Swapping residues in an antibody against bacterial glutamyl-tRNA amidotransferase

Target: MLIEKIQTDLKSFLKNHQTAEVVTLRFLLADCQNVKIDKRRELSDEETIEIIQRQIKSHSDSITAFEKGGRLDLVAKEKREAEILQNYLPRQLTDEEINGLIKETLQEVGISDKKEMGKVMGAISPKLKGRADKGRVARLLSKILE

Starting heavy (HC) and light (LC) variable domains, each numbered sequentially: VH: QVQLQESGPGLVAPSQSLSITCTVSGFSLTKYDVNWVRQPPGKGLEWLGMIDDYGRTFYNSALKSRLSISKDNSKSQVFLKMNSLHTDDTARYYCARGDVLYSAYWGQGTTLTVSS VL: DIVLTQSPASLSASVGETVTITCRASGNINQDLAWYQQKQGKSPQLLVYYYDLLEDGVPSRFSGSGSGTQYSLKINSLQPEDFGSYYCQHGTFRPVTFGGGTKLEIK

Computed backbone of the complex, before any changes:
């Protein structure tokens, strides 16, 4: 279980005084706990990956904001935390790999209408296996259906 | 060597406001959290709130309406303000450096007495 | 908010004895628990963090254990310097809460 690996790593990082890793993983586990309480069951690895991807997105947004505000010290901190989270994800697909999956899925379902994007996203999501953010895929799909 | 030292007024009348300063050395407020904890005479520890390295503040929910924490990174100072004091606010007030959750470094504390 | 209930509230023991202090959380705290020692007139000192990790310089006669909602601090072969008050603390982002304390006195 990915959560168990994260908990084991957190204990090691605490013991070795690796503050950036500790802060990052403790915040992740807090989010995971909130979702687990809402669902009243243990999280799957796929659900944990979705939480990780959401936090990486939040760090990316913060980086953009801090760059615009000239806070390069905070940019470096946010980048480091995002890098730590990325270590828990499977290899992420490139735009070209995602576009390939999109075109394959469009042929399989026979859809070319932008109004049916939701059906295409429903068909492609199981193929992603945590290797691409769903929002990123939706943006690429929207461009292809233009 | 990491050090924290609290300074405050000692004695304050009810309904007035408190301001306590935590002066730190041996570490940067841009890298570590600071927690405020109080202890009434003969009683246990009560967490009041904290300010993190980003400057975000978090407060004990029962005291939130009366508390304000701020800091000045360049002066290495953290400030605790508490309004509308009661005699029940009589306690020793500590600041402590957090490594996120746990506080390995504490000040000696400063005593506040709230009395008319 | 998580409530931490310590037991016993007070405990008398002799030098050389082994004692156990317990801390029960009102909900699962994912082993995110610390133990502090406070001697009379002194500031708290961190003993144990993340339920069973000893702070540097803490004697190995101290040990922490637990999971879920139930945690313990064990002190083997009590020494004269171990008498004082003990507090548990959970400390996710917020709110941080302390247990009510356990006073350990010499018998």
């Amino acid at each position: 279980m990915l959560i168990e690996k994260i908990q084991t790593d957190l204990k090691s990082f605490l013991k070795n005084h690796q503050t950036a890793e500790v802060v990052t993983l403790r915040f992740l586990l807090a989010d995971c706990q909130n979702v687990k309480i809402d669902k009243r069951r243990e999280l799957s690895d796929e659900e944990t990956i979705e939480i990780i991807q959401r936090q990486i997105k939040s760090h990316s947004d913060s980086i953009t904001a801090f760059e615009k505000g000239g806070r390069l010290d905070l940019v470096a901190k946010e980048k480091r935390e995002a890098e730590i989270l990325q270590n828990y994800l499977p290899r992420q697909l490139t735009d070209e790999e995602i576009n390939g999956l999109i075109k394959e899925t469009l042929q399989e379902v026979g859809i070319s209408d932008k109004k049916e994007m939701g059906k295409v996203m429903g068909a492609i999501s199981p193929k992603l296996k945590g290797r691409a953010d769903k929002g990123r895929v939706a943006r690429l799909l929207s461009k292809i259906l233009e | 060597q990491v050090q924290l030292q609290e300074s405050g007024p000692g004695l304050v009348a009810p309904s007035q406001s408190l301001s306590i300063t935590c002066t730190v050395s041996g570490f940067s407020l841009t890298k570590y959290d600071v927690n405020w904890v109080r202890q009434p005479p003969g009683k246990g520890l009560e967490w009041l709130g904290m300010i993190d390295d980003y400057g975000r503040t978090f407060y004990n929910s029962a005291l939130k309406s009366r508390l304000s924490i701020s800091k000045d990174n360049s002066k290495s100072q953290v400030f605790l303000k508490m309004n509308s004091l009661h005699t029940d606010d009589t306690a020793r007030y500590y600041c402590a450096r957090g490594d996120v959750l746990y506080s390995a470094y504490w000040g000696q504390g400063t005593t506040l007495t709230v009395s008319s | 908010d998580i409530v931490l209930t310590q037991s016993p509230a007070s405990l008398s023991a002799s030098v050389g004895e082994t004692v156990t202090i317990t801390c029960r959380a009102s909900g699962n705290i994912n082993q995110d628990l610390a133990w502090y020692q406070q001697k009379q007139g002194k500031s708290p000192q961190l003993l144990v963090y993340y339920y069973d990790l000893l702070e540097d310089g803490v004697p190995s006669r101290f040990s922490g254990s637990g999971s879920g909602t139930q945690y313990s601090l064990k002190i083997n072969s009590l020494q004269p310097e171990d008498f004082g008050s003990y507090y548990c603390q959970h400390g996710t982002f917020r709110p941080v809460t302390f247990g009510g304390g356990t006073k350990l006195e010499i018998k």

All structures and binding outcomes here are computed predictions, with no affinity measurements behind them.

Problem: True or false: LC Y49S + LC Y50I would cost the starting design some predicted binding.

Solution: True, and the predicted loss is large. Framework Tyr49 rests on target Leu14, while Tyr50 in CDR-L2 covers target Leu10, Lys11 and Leu14. With both rings gone, no reliable pose emerges. Smaller side chains probably cover this patch poorly, though neither swap can be blamed alone.

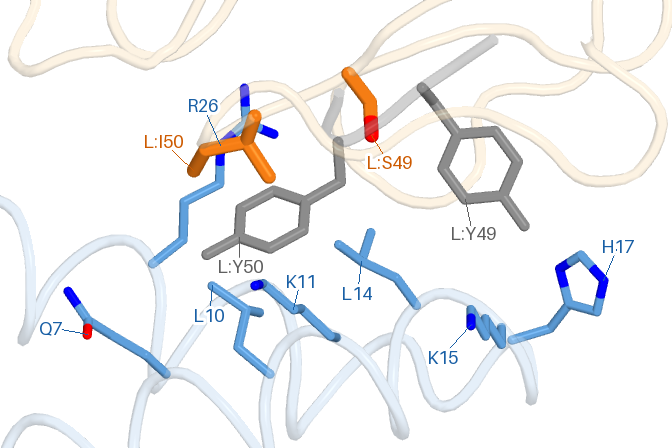
LC Y49S + LC Y50I near target Leu10, Lys11 and Leu14, with old side chains gray, new ones orange and target residues blue. Each close-up shows one of several predicted models, with close polar atoms joined by dashes; a bond that most other predictions lack is treated as absent in the text.

Problem: Evaluate LC D32E: better binder, worse binder, or equivalent?

Solution: Better, by prediction, and it becomes the incumbent. In CDR-L1, Glu32 keeps the salt bridge that Asp32 makes with target Arg26, and LC Thr92 gains a backbone hydrogen bond to that arginine. The longer acid may let Arg26 settle more comfortably.

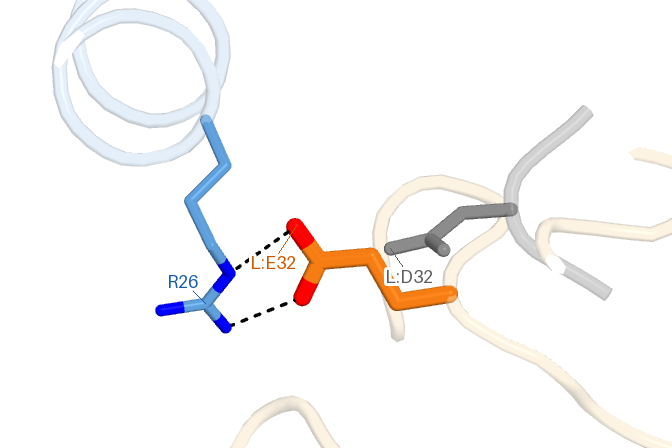
LC D32E beside target Arg26.

Problem: Where does HC V100N + LC N30I stand relative to the incumbent?

Solution: About level in predicted binding, so neither swap is kept. In CDR-H3, Val100 lies against target Thr19, Val22 and Val23; Asn100 keeps Val22 and adds a backbone hydrogen bond to target Arg26. In CDR-L1, Asn30 only grazes target Ala30 and Gln33, whereas Ile30 packs against target Leu29 and Gln33. HC Tyr102 and LC Glu32 gain packing on Arg26, but LC Thr92 loses its hydrogen bond and LC Tyr51 its packing on target Lys11. Gains and losses may cancel.

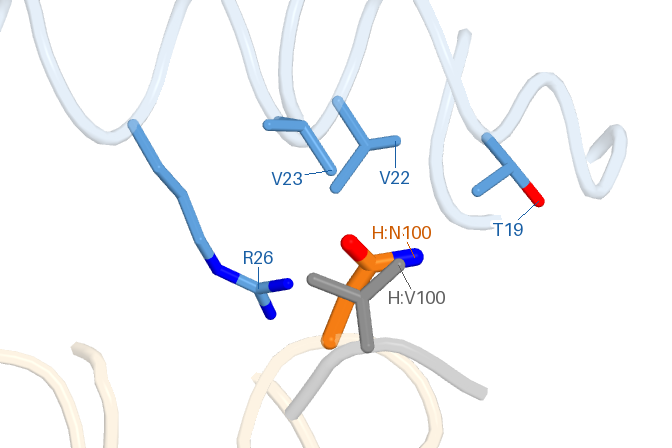
HC V100N with target Thr19, Val22, Val23 and Arg26.

Problem: Is binding better after LC N28Y + LC L53D, or not?

Solution: Not; it is predicted to be far worse. Asn28 in CDR-L1 only brushes target Gln33, but Leu53 in CDR-L2 nestles against target Lys11, Leu14 and Lys15. The variant has no dependable pose. Lysine stems are greasy, so an acid may suit this spot poorly, although the bulky Tyr28 could also be responsible.

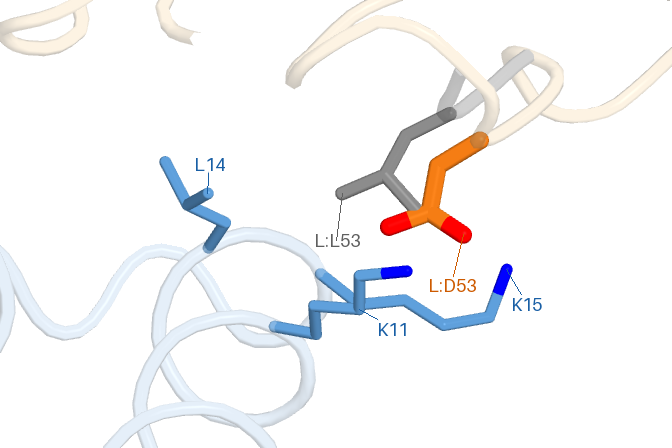
LC L53D with target Lys11, Leu14 and Lys15.

Problem: Does LC E32G + LC L53Q render the binder less effective?

Solution: Yes, far less effective in the prediction. Glycine removes the acid that pairs with target Arg26, and glutamine puts a polar group where Leu53 meets target Lys11, Leu14 and Lys15. No convincing pose results, and either change could explain that.

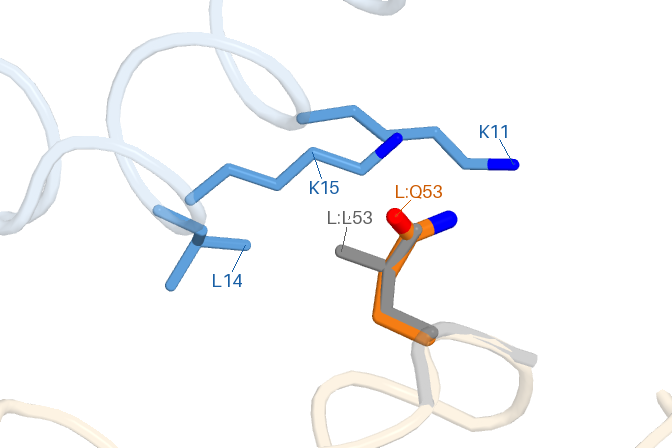
LC L53Q, laid onto the earlier design's pose, with target Lys11, Leu14 and Lys15.

Problem: True or false: HC Y102A + LC D52Y would cost the binder some of its hold on the target.

Solution: True, predicted binding falls sharply. Tyr102 in CDR-H3 just skims target Leu14 and His17, while Asp52 in CDR-L2 forms a salt bridge with target Lys11. The variant cannot be placed with confidence, and the two effects cannot be separated here.

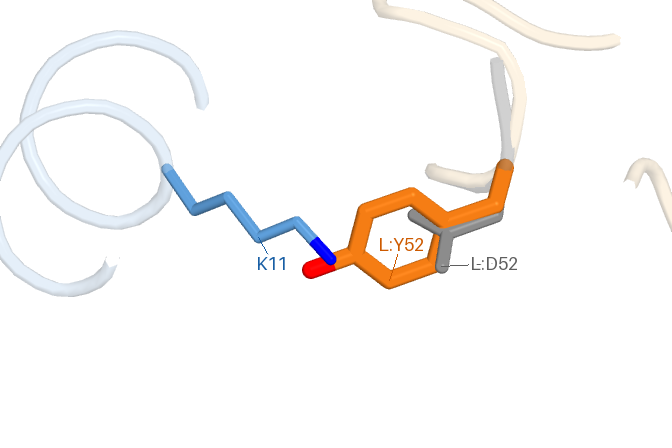
LC D52Y, laid onto the earlier design's pose, beside target Lys11.

Problem: Evaluate LC Y50L: better, worse, or equivalent?

Solution: A much worse binder, as modelled. Replacing only the tyrosine that covers target Leu10, Lys11 and Leu14 leaves no trustworthy pose. Leucine is hydrophobic too, so the patch seems to need something more, probably the broad, flat ring.

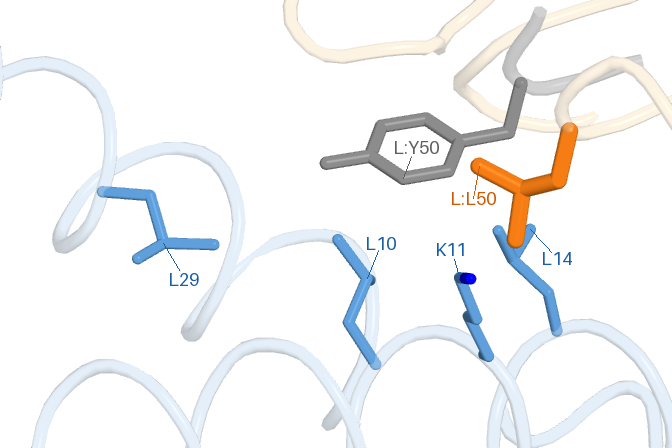
LC Y50L with target Leu10, Lys11, Leu14 and Leu29.

Problem: Would you please tell me where LC N30I + LC Y49H stands against the incumbent?

Solution: Ahead in predicted binding, and both swaps carry forward. Ile30 again turns a glancing contact into packing against target Leu29 and Gln33, and His49 keeps a ring on target Leu14. LC Asn28 now packs against Gln33, although LC Arg94 comes near the like charge of target Arg26. Hydrophobic contact with Leu29 plausibly helps, but Ile30 also appeared in a level design, so the credit belongs to the pair.

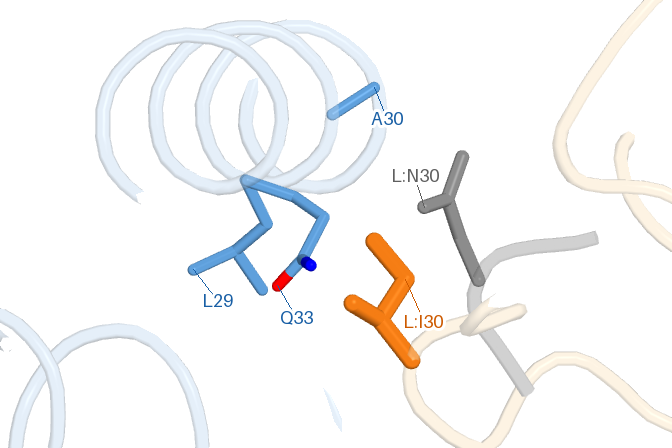
LC N30I with target Leu29, Ala30 and Gln33.

Problem: Is binding better after LC N28D + LC Y50P?

Solution: No, it is computed to be much worse. Asp28 trades packing on target Gln33 for hydrogen bonds to it and a salt bridge with target Lys36. Pro50, however, gives up tyrosine's packing and merely grazes target Leu14 and Arg26. The pose shifts: LC Tyr51 and Asp52 lose their bonds to target Lys11, and HC Leu101 leaves Arg26. New contacts from HC Val100 and Tyr102 to Arg26, and LC Tyr51 to target Leu10, do not compensate. Given Y50L, losing the ring is the likelier cause.

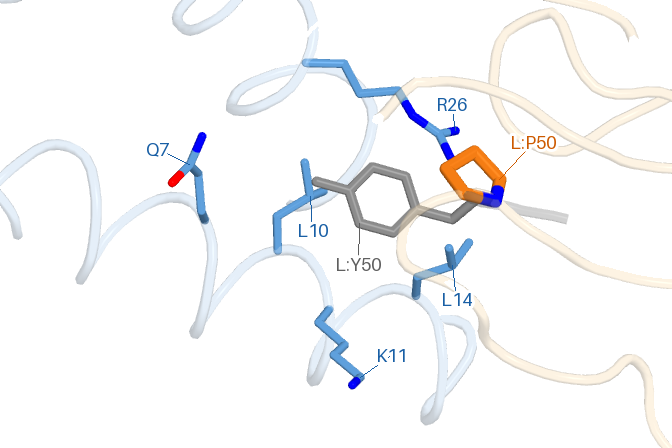
LC Y50P with target Gln7, Leu10, Lys11, Leu14 and Arg26.

Problem: Does HC Y54Q + LC F93W make the binder less effective?

Solution: Yes, by a wide predicted margin. Tyr54 in CDR-H2 packs against target Phe66, Leu74 and Lys77 and hydrogen-bonds to target Glu78. Phe93 in CDR-L3 lightly touches target Ala30 and Asn34. No credible pose remains. Glutamine probably cannot replace the ring's packing, though tryptophan's bulk may contribute.

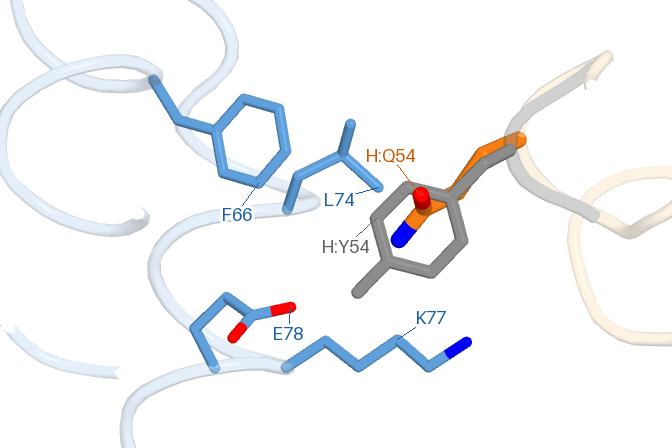
HC Y54Q, laid onto the earlier design's pose, with target Phe66, Leu74, Lys77 and Glu78.

Problem: True or false: LC D52Y alone would cost the binder some binding.

Solution: True, with a large predicted loss and no reliable pose. Neutral tyrosine cannot make Asp52's salt bridge with target Lys11, and may also crowd the site. This swap could by itself account for the earlier result with HC Y102A.

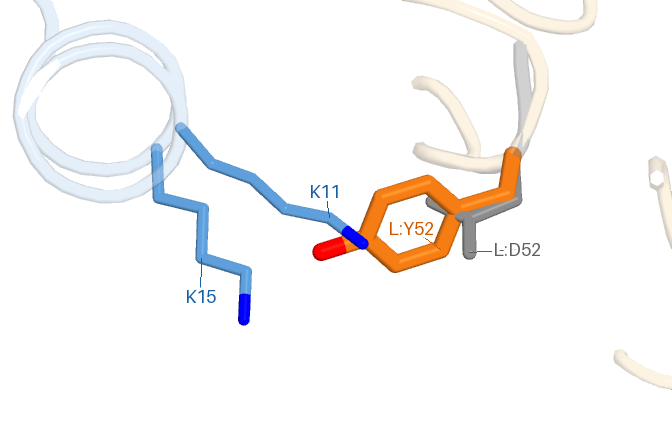
LC D52Y, laid onto the earlier design's pose, with target Lys11 and Lys15.

Problem: Evaluate HC Y54F: better, worse, or equivalent?

Solution: Far worse, according to the prediction. Phenylalanine keeps the ring but lacks the hydroxyl that bonds to target Glu78, and no dependable pose is found. Together with the glutamine variant, this suggests the site wants both ring and hydroxyl.

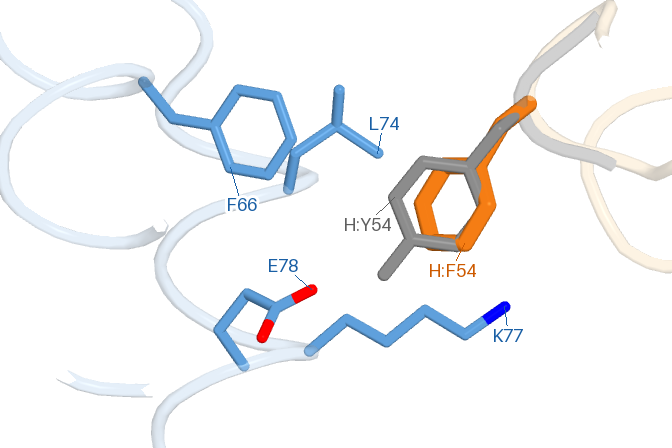
HC Y54F with target Phe66, Leu74, Lys77 and Glu78.

Problem: Where does HC V100N + LC G91E stand relative to the incumbent?

Solution: Ahead, as predicted binding goes, and it takes over as incumbent. Val100's packing on target Val22, Val23 and Arg26 fades to light contact with Asn100. In CDR-L3, Glu91 replaces glycine's backbone hydrogen bond to Arg26 with a salt bridge. LC Phe93 gains packing on target Ala30 and Gln33, while LC Thr92 loses a backbone hydrogen bond to Arg26. The new charge pair is a plausible cause, but it is never tested alone.

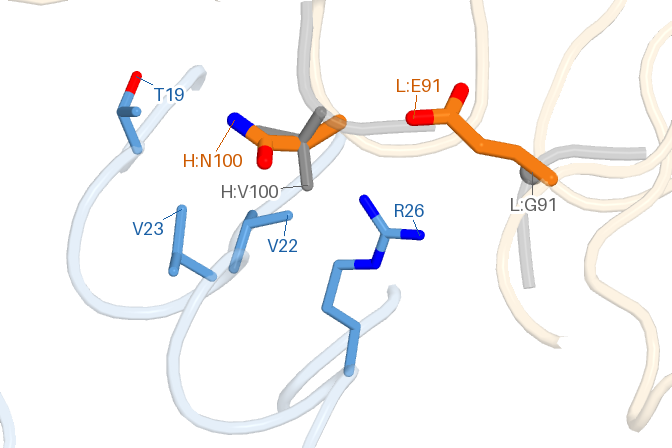
HC V100N + LC G91E with target Thr19, Val22, Val23 and Arg26.

Problem: Is binding better after LC D56E, or not?

Solution: Not better; predicted binding is about unchanged, and the incumbent stays. Neither acid at this CDR-L2 position makes lasting contact with the target, so the extra length probably matters little.

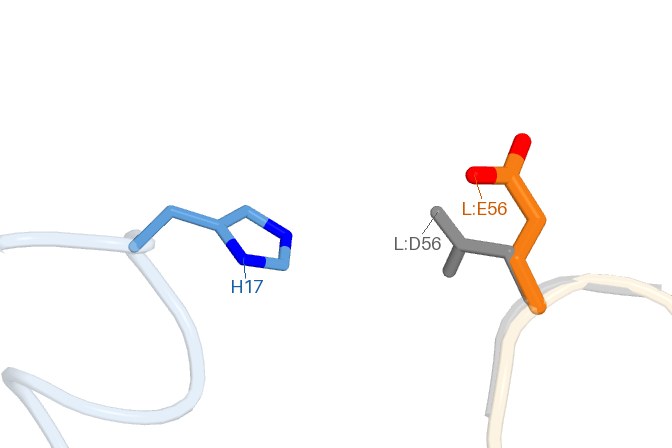
LC D56E with target His17.

Problem: Does LC I30N + LC E32D render the binder less effective?

Solution: Yes, far less, as computed. Asn30 keeps contact with target Gln33 but loses target Leu29, and LC Phe93 comes off Gln33. Glu32 by now only brushes target Leu10 and Arg26, whereas Asp32 forms a salt bridge with Arg26. The lost packing may outweigh that bridge, though the contacts do not fully explain so large a drop.

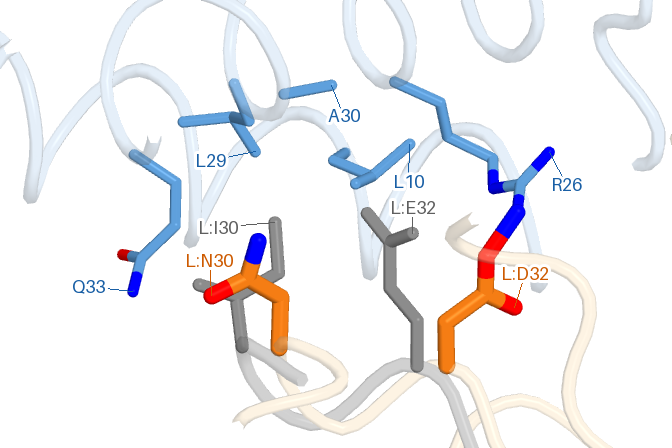
LC I30N + LC E32D with target Leu10, Arg26, Leu29, Ala30 and Gln33.

The best design overall carries HC V100N + LC N30I + LC D32E + LC Y49H + LC G91E. It is predicted to bind far better than the start, and its modelled interface is moderately confident.

Final design: VH: QVQLQESGPGLVAPSQSLSITCTVSGFSLTKYDVNWVRQPPGKGLEWLGMIDDYGRTFYNSALKSRLSISKDNSKSQVFLKMNSLHTDDTARYYCARGDNLYSAYWGQGTTLTVSS VL: DIVLTQSPASLSASVGETVTITCRASGNIIQELAWYQQKQGKSPQLLVHYYDLLEDGVPSRFSGSGSGTQYSLKINSLQPEDFGSYYCQHETFRPVTFGGGTKLEIK

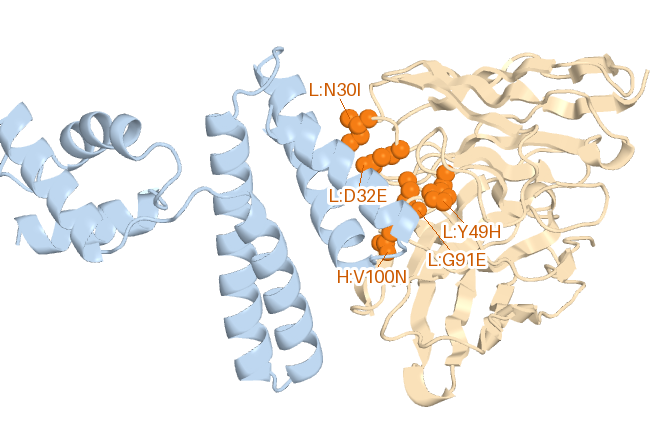
The whole final complex, with the target pale blue, the binder pale orange and side chains that differ from the start as orange spheres.

On this helical surface, the predictions favor tyrosine at LC 50 over target Leu10, Lys11 and Leu14, with aspartate at LC 52 to pair with Lys11. They favor tyrosine at HC 54, packing against target Phe66, Leu74 and Lys77 and bonding to Glu78, beside the untested salt bridge from HC Asp53 to Lys77. Around target Arg26, they favor glutamate at LC 32 and, on paired evidence, at LC 91. Paired swaps also point to hydrophobic side chains at LC 30, against target Leu29, and LC 53, against the stems of target Lys11 and Lys15. Histidine at LC 49 and asparagine at HC 100 are accommodated.

The predictions argue against aliphatic replacements for LC Tyr50, a bulky neutral residue at LC 52, and removing the hydroxyl of HC Tyr54. They also caution against giving up packing for a salt bridge, since a new charge pair does not guarantee better predicted binding.